Mutations in a minibinder designed against GrpE

The target is protein GrpE from Enterobacterales, possibly a single domain of it: MRNIRRRAEMDVEKAHKFALEKFANELLPVIDSLERALEVANKEDPQLASMIEGIELTLKGLLGAVRKFGVEVVGETGVPFNPEVHQAMSMMESEEFEPNHVMLVMQRGYTLNGRLLRPAMVAVSKAKS

The starting binder is: SERERKIEELEILARAAMRLARLYRRYKRKGPGSETAKELLEIVKSAKDALDRLIEEVERAMQ

Folding the sequences together gives this model.
């Protein structure tokens, strides 16, 4: 009795985690698309200011909402490279960063309750030779 | 519950889709703009369409 109940509770917990993981993963391309829009936006163009603000508010709302489910952003420049959450797409010499540090975040990564959904795609510094 | 989670997911998706839809209509009505404005408008439309597809998927999962 006790072992069967415990196993059933574990199976329900796994199903919830997989369903939430699926939802988060499917939303990531939308988040990426909005972030790309902000990268190409000319913030100096006053005719675009309302559009840029609308995109920013939508992105902030999506990220804030999924954070309540335990989604956290990965991808910060200046931190040591960590292969558990980063994928190095290139390595470059740097005057600004110590070796083996994230220089540039090309695509942000995400975790769900500590579990990696997607690594951050980064450029990593290397020692001058 | 699972159903309550799906309702929360729908609310998140719908709110984002509504914001993008309003943004799209506003800029579409303003008429032609720069090439950057056109690119942004296409991204907004594509993102809104993707949200609509996700809404349909969540609704299907609720049966």

All structures and effects described here are computed predictions, with no laboratory measurement behind them.

Variant 1. Introducing glutamate in place of Tyr27 and methionine in place of Leu54 is predicted to lower binding sharply. In the parent sequence, Tyr27 of binder helix 1 lies against target Ser50 and Met51 and hydrogen-bonds to the Met51 backbone, while Leu54 of helix 2 rests on target Glu26 and Leu27. The variant has no reliable bound structure, so contacts cannot explain the loss.

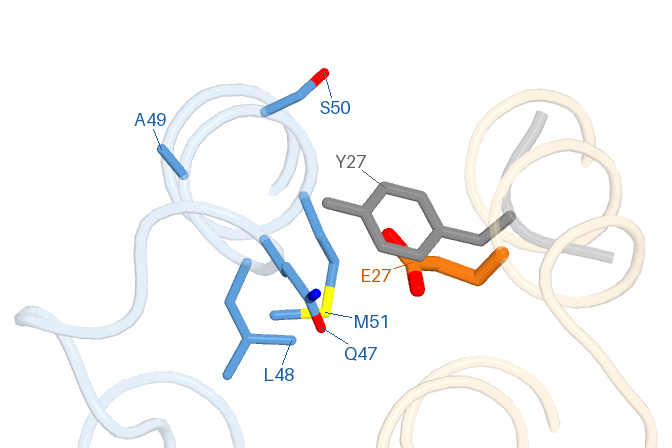
Glutamate in place of binder Tyr27 near target Ser50 and Met51, with the old side chain gray, the new one orange and target residues blue. Here and below, any dashes link polar atoms that lie close in one sampled model; the discussion ignores those that don't recur across predictions.

Variant 2. Leucine in place of Arg5, with isoleucine in place of Glu57, appears to impair modelled binding. Position 5, in helix 1, trades target His16 for Phe69. Ile57, in helix 2, removes a negative charge near target Glu26 but hardly reaches that residue. Relieving the repulsion seems insufficient, perhaps because the long arginine's contact with His16 is worth more.

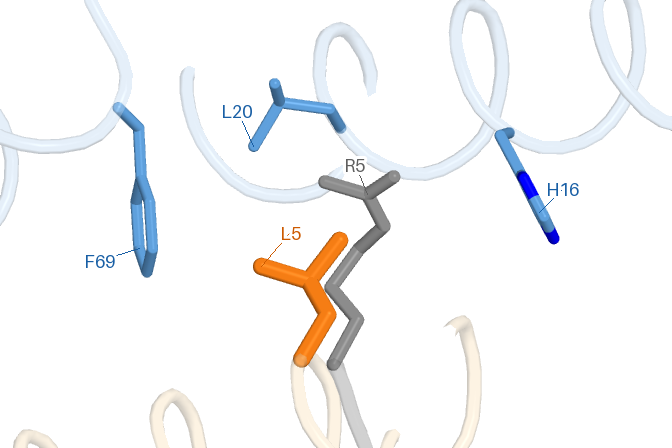
Leucine in place of binder Arg5, with target His16, Leu20 and Phe69.

Variant 3. Glutamine in place of Glu9, with isoleucine in place of Leu54, is classified by prediction as strongly affinity-reducing. Gln9, in helix 1, keeps target Phe23 and adds Phe69; Ile54 keeps target Glu26 and Leu27 and adds Phe23. These gains do not account for the result. Isoleucine branches close to the backbone and may suit this helical site less well than leucine.

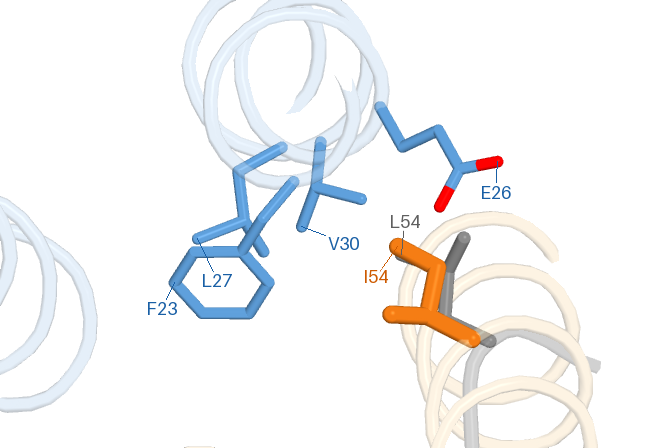
Isoleucine in place of binder Leu54, with target Phe23, Glu26, Leu27 and Val30.

Variant 4. Versus the parent sequence, the variant with leucine in place of both Ala16 and Val44 is predicted to be much the weaker binder. Ala16 of helix 1 originally meets target Leu62, and Val44 of helix 2 meets target Ile55. No dependable complex emerges. Both mutations add bulk at existing hydrophobic contacts, where either could hold the helices away from the target.

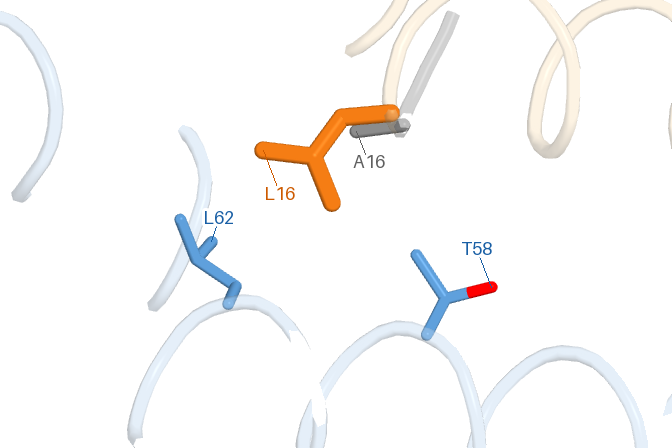
Leucine in place of binder Ala16, with target Thr58 and Leu62.

Variant 5. Introducing methionine in place of Arg19 and tyrosine in place of Leu40 is expected to lower binding greatly. Arg19, in helix 1, hydrogen-bonds to the backbone of target Leu57, which a methionine side chain cannot do. Leu40, in helix 2, nestles among target Ala37, Ala41, Leu48 and Met51, where a ring may be too large. The variant's placement is uncertain, leaving both explanations open.

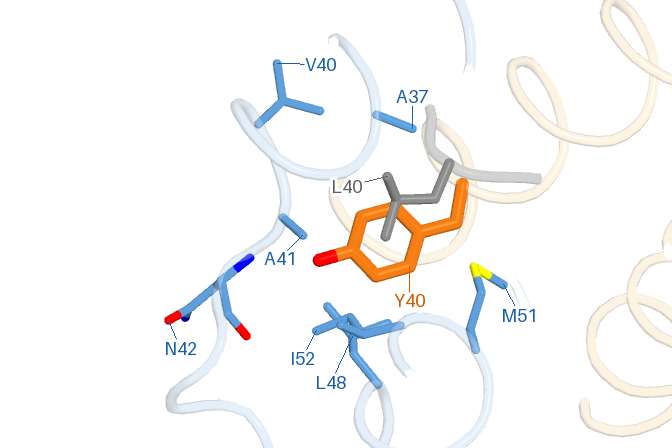
Tyrosine in place of binder Leu40, overlaid on the parent's pose, with target Ala37, Ala41, Leu48 and Met51.

Variant 6. Methionine in place of Glu9, with isoleucine in place of Leu20, appears to impair predicted binding severely. In the parent sequence, Glu9 lies on target Phe23, and Leu20, midway along helix 1, contacts target Leu34 and Thr58. No convincing bound arrangement is found. Isoleucine preserves hydrophobicity but changes shape, which might disturb this central contact, although its effect is not isolated.

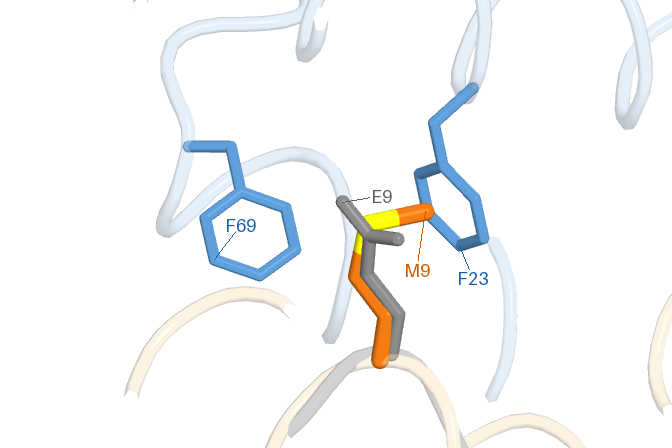
Methionine in place of binder Glu9, overlaid on the parent's pose, with target Phe23 and Phe69.

Variant 7. Tyrosine in place of Lys6, with glycine in place of Ala37, is classified by prediction as affinity-enhancing. Lys6, in helix 1, has no consistent target contact, and Tyr6 only grazes target Ala19. Gly37, in helix 2, brushes target Leu48 and Met51 as alanine did. Elsewhere, binder Leu54 gains target Phe23. The direct contacts explain little, and a small shift in seating may be responsible. Both mutations enter the parent sequence.

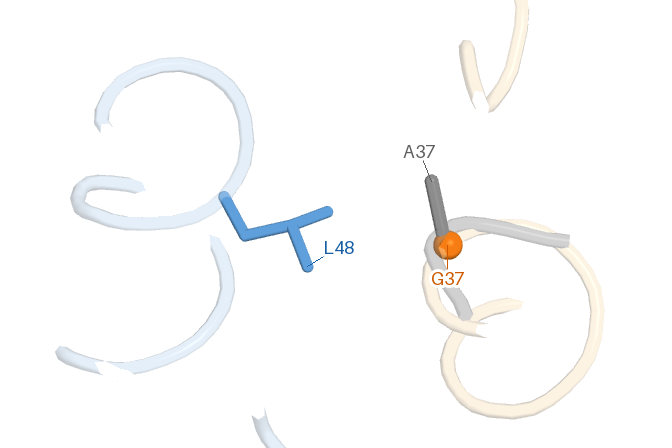
Glycine in place of binder Ala37, with target Leu48.

Variant 8. Against this new parent sequence, the variant with histidine in place of Glu39 and methionine in place of Leu51, both in helix 2, is predicted to bind far more weakly. Glu39 rests on target Val40, whereas His39 only skims Val40 and Arg36. Met51 of the binder retains target Val30 and adds Leu27, but binder Leu54 loses target Phe23. The longer side chain may gain its contact at a neighbor's expense.

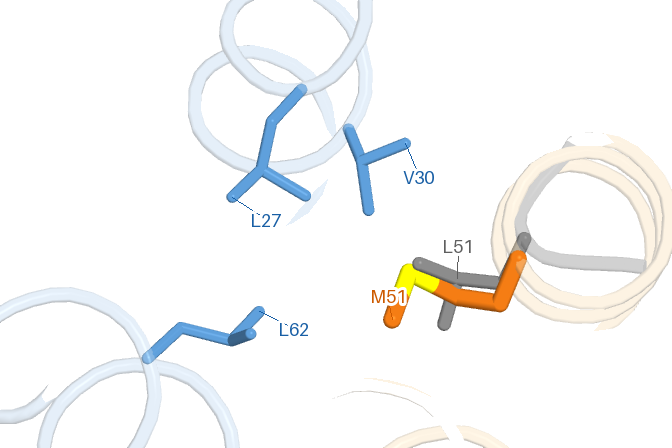
Methionine in place of binder Leu51, with target Leu27, Val30 and Leu62.

Variant 9. Introducing leucine in place of Tyr6 and tryptophan in place of Leu40 is predicted to lower binding substantially. No trustworthy complex results. Tyr6 has only a glancing contact with target Ala19, whereas Leu40 is surrounded by hydrophobic target side chains. As in variant 5, an aromatic ring at position 40 accompanies a large loss, suggesting limited room there.

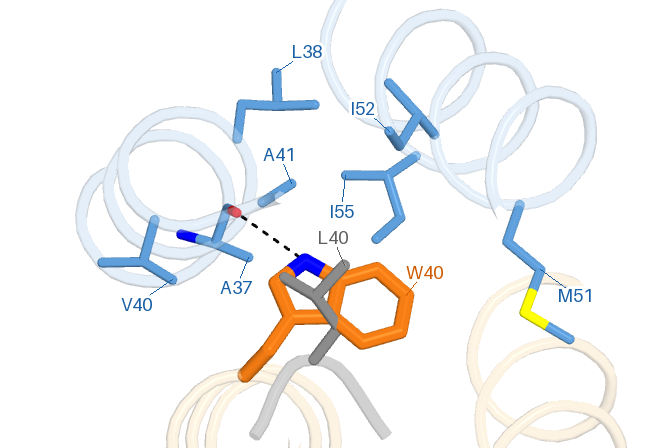
Tryptophan in place of binder Leu40, with target Ala37, Ala41, Met51 and Ile55.

Variant 10. Tryptophan in place of Tyr6, with glutamine in place of Ile43, appears to impair computed binding heavily. Ile43, in helix 2, covers target Ser33 and Ala37, and a polar amide may serve that surface poorly. However, the variant cannot be placed reliably, and the larger ring at position 6, near target Ala19, could also contribute.

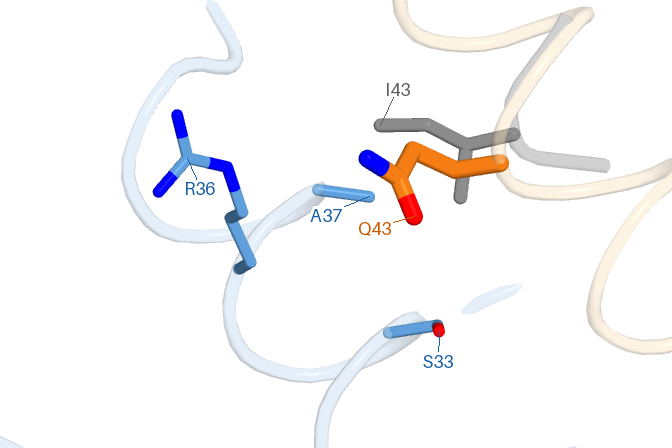
Glutamine in place of binder Ile43, with target Ser33, Arg36 and Ala37.

Variant 11. Proline in place of Arg5, with alanine in place of Glu57, is classified by prediction as strongly affinity-reducing. The bound geometry is unresolved. In the parent sequence, Arg5 contacts target His16, and Glu57, although close to target Glu26, forms a salt bridge with target Lys22. Alanine cannot keep that bridge, and proline may distort the start of helix 1. Variant 2 also fares poorly without these two charged residues.

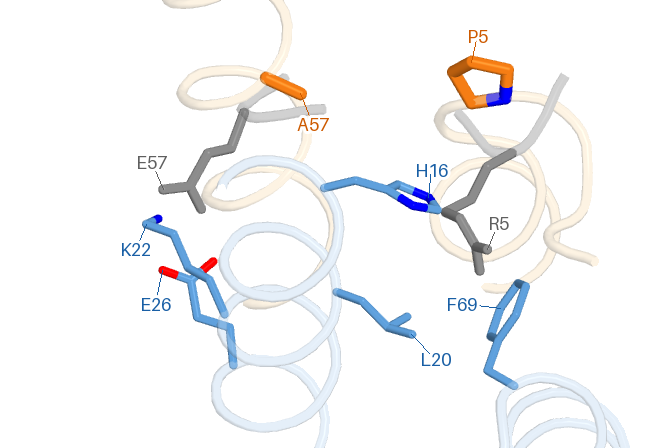
Proline in place of binder Arg5 and alanine in place of Glu57, overlaid on the parent's pose, with target His16, Lys22 and Glu26.

Variant 12. Versus the parent sequence, the variant with leucine in place of Ala16 and methionine in place of Leu23 is expected to be a much weaker binder. Leu16 extends from target Leu62 to Thr58 and Gly61, and Met23 adds target Ile55 to Met51 and Gly54. Earlier in helix 1, however, Glu9 loses target Phe23 and Ile12 loses target Phe69. Extra bulk may lever that end away, consistent with the loss in variant 4, which shares Leu16.

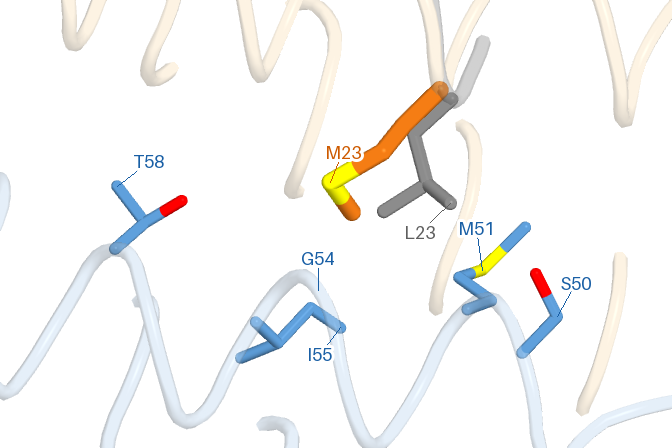
Methionine in place of binder Leu23, with target Met51, Gly54 and Ile55.

Variant 13. Introducing serine in place of Tyr27 and glycine in place of Ala47 is predicted to leave binding about intact. Ser27 gives up the tyrosine's packing and hydrogen bond, only brushing target Met51. Ala47, in helix 2, lightly touches target Val30 and Leu34, and Gly47 only Val30. Binder Leu54 also loses target Phe23. The aromatic ring at position 27 thus seems dispensable here. The parent sequence is retained.

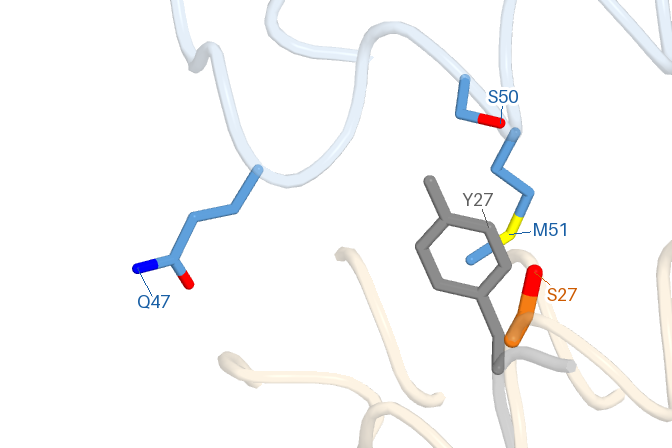
Serine in place of binder Tyr27, with target Gln47, Ser50 and Met51.

Variant 14. Glutamate in place of both Tyr27 and Ala47 appears to improve modelled binding. Glu27 still lies against target Ser50 and Met51, now hydrogen-bonding to Ser50 instead of the Met51 backbone. Glu47 reaches across target Val30, Ser33 and Leu34 and hydrogen-bonds to Ser33. Each glutamate plausibly offers methylene groups to hydrophobic neighbors and a carboxylate to a serine hydroxyl. Binder Glu8 gains target Phe69, Leu23 gains Ile55 and Arg26 bonds to the Ser50 backbone, while binder Ile43 loses target Ser33 and Leu54 loses Phe23. Glu27 also occurs in variant 1, so its effect may depend on the accompanying mutations. Both glutamates join the parent sequence.

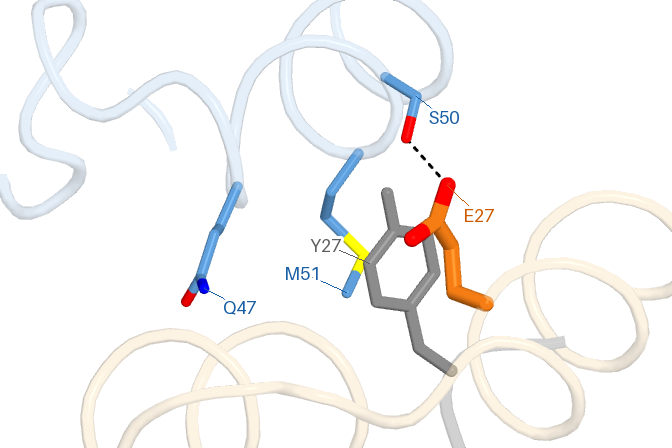
Glutamate in place of binder Tyr27, with target Gln47, Ser50 and Met51.

Variant 15. Leucine in place of Glu2, with methionine in place of Leu54, is classified by prediction as affinity-neutral. Glu2, at the start of helix 1, scarcely meets target His16, whereas Leu2 packs against it and forms a backbone hydrogen bond. Met54 adds target Phe23 to Glu26 and Leu27, and binder Tyr6 settles onto target Ala19. These additions bring no clear benefit, and neither mutation is kept. Both mutations of variant 1 are tolerated in this background.

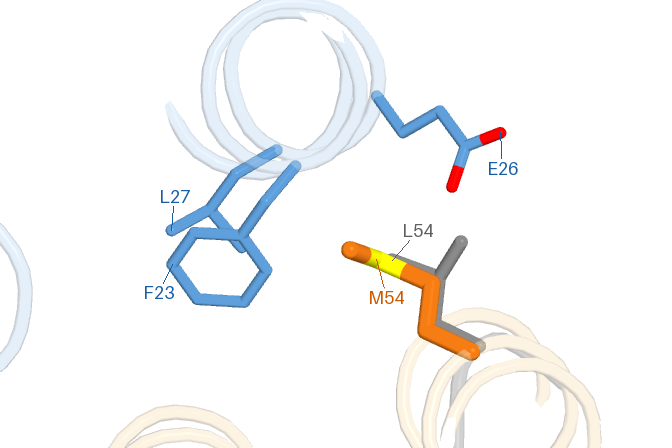
Methionine in place of binder Leu54, with target Phe23, Glu26 and Leu27.

Variant 16. Versus the parent sequence, the variant with methionine in place of Glu9 and asparagine in place of Thr36 is predicted to be an equally good binder. Met9 adds target Leu20 to Phe23. Asn36, in helix 2, keeps target Leu48 and hydrogen-bonds to the backbone of target Val40 and Asn42. Binder Glu27 gains a bond to the target Met51 backbone, but Leu40 loses target Leu48, so gains and losses may cancel. Tolerance of Met9 here casts suspicion on Ile20 in variant 6. Neither mutation is kept.

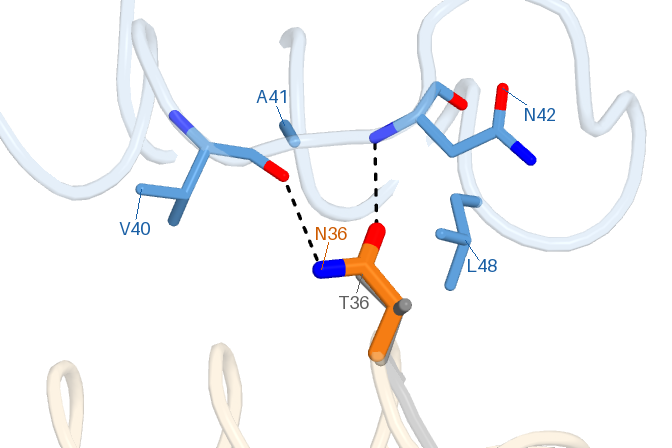
Asparagine in place of binder Thr36, with target Val40, Ala41, Asn42 and Leu48.

The best design overall is variant 14, which carries Tyr6, Glu27, Gly37 and Glu47 and is predicted to bind far better than the starting binder, with a confidently modelled interface: SERERYIEELEILARAAMRLARLYRREKRKGPGSETGKELLEIVKSEKDALDRLIEEVERAMQ

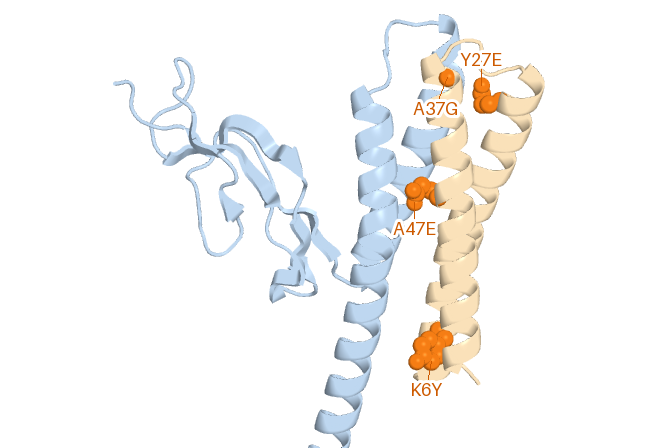
The final complex, with the target pale blue, the binder pale orange and side chains that differ from the start shown as orange spheres.

The predictions favor two helices presenting closely fitted aliphatic side chains to GrpE. On binder helix 1, Ile12 meets target Ala65 and Phe69, Leu13 meets Phe23, the small Ala16 meets Leu62, Leu20 meets Thr58, and Leu23 meets Gly54 and Ile55. On helix 2, Leu40 meets target Ala37, Leu48 and Met51, Ile43 meets Ala37, Val44 meets Ile55, Leu51 meets Val30, and Leu54 meets Glu26 and Leu27.

Around this core, the predictions favor long polar side chains: binder Glu47 at target Ser33, Glu27 with Arg26 and Lys30 at target Ser50, Arg19 at the target Leu57 backbone, and Arg5 against target His16. They also favor keeping Tyr6 with Gly37, and Glu57 despite the nearby like charge.

They disfavor variants with leucine at position 16, aromatic rings at 40, isoleucine at 20 or 54, glutamine at 43 or proline at 5. Because every mutation is tested in a pair, these individual preferences remain inferences. Additional contacts alone do not raise predicted affinity, and they accompany large losses when other parts of the interface let go.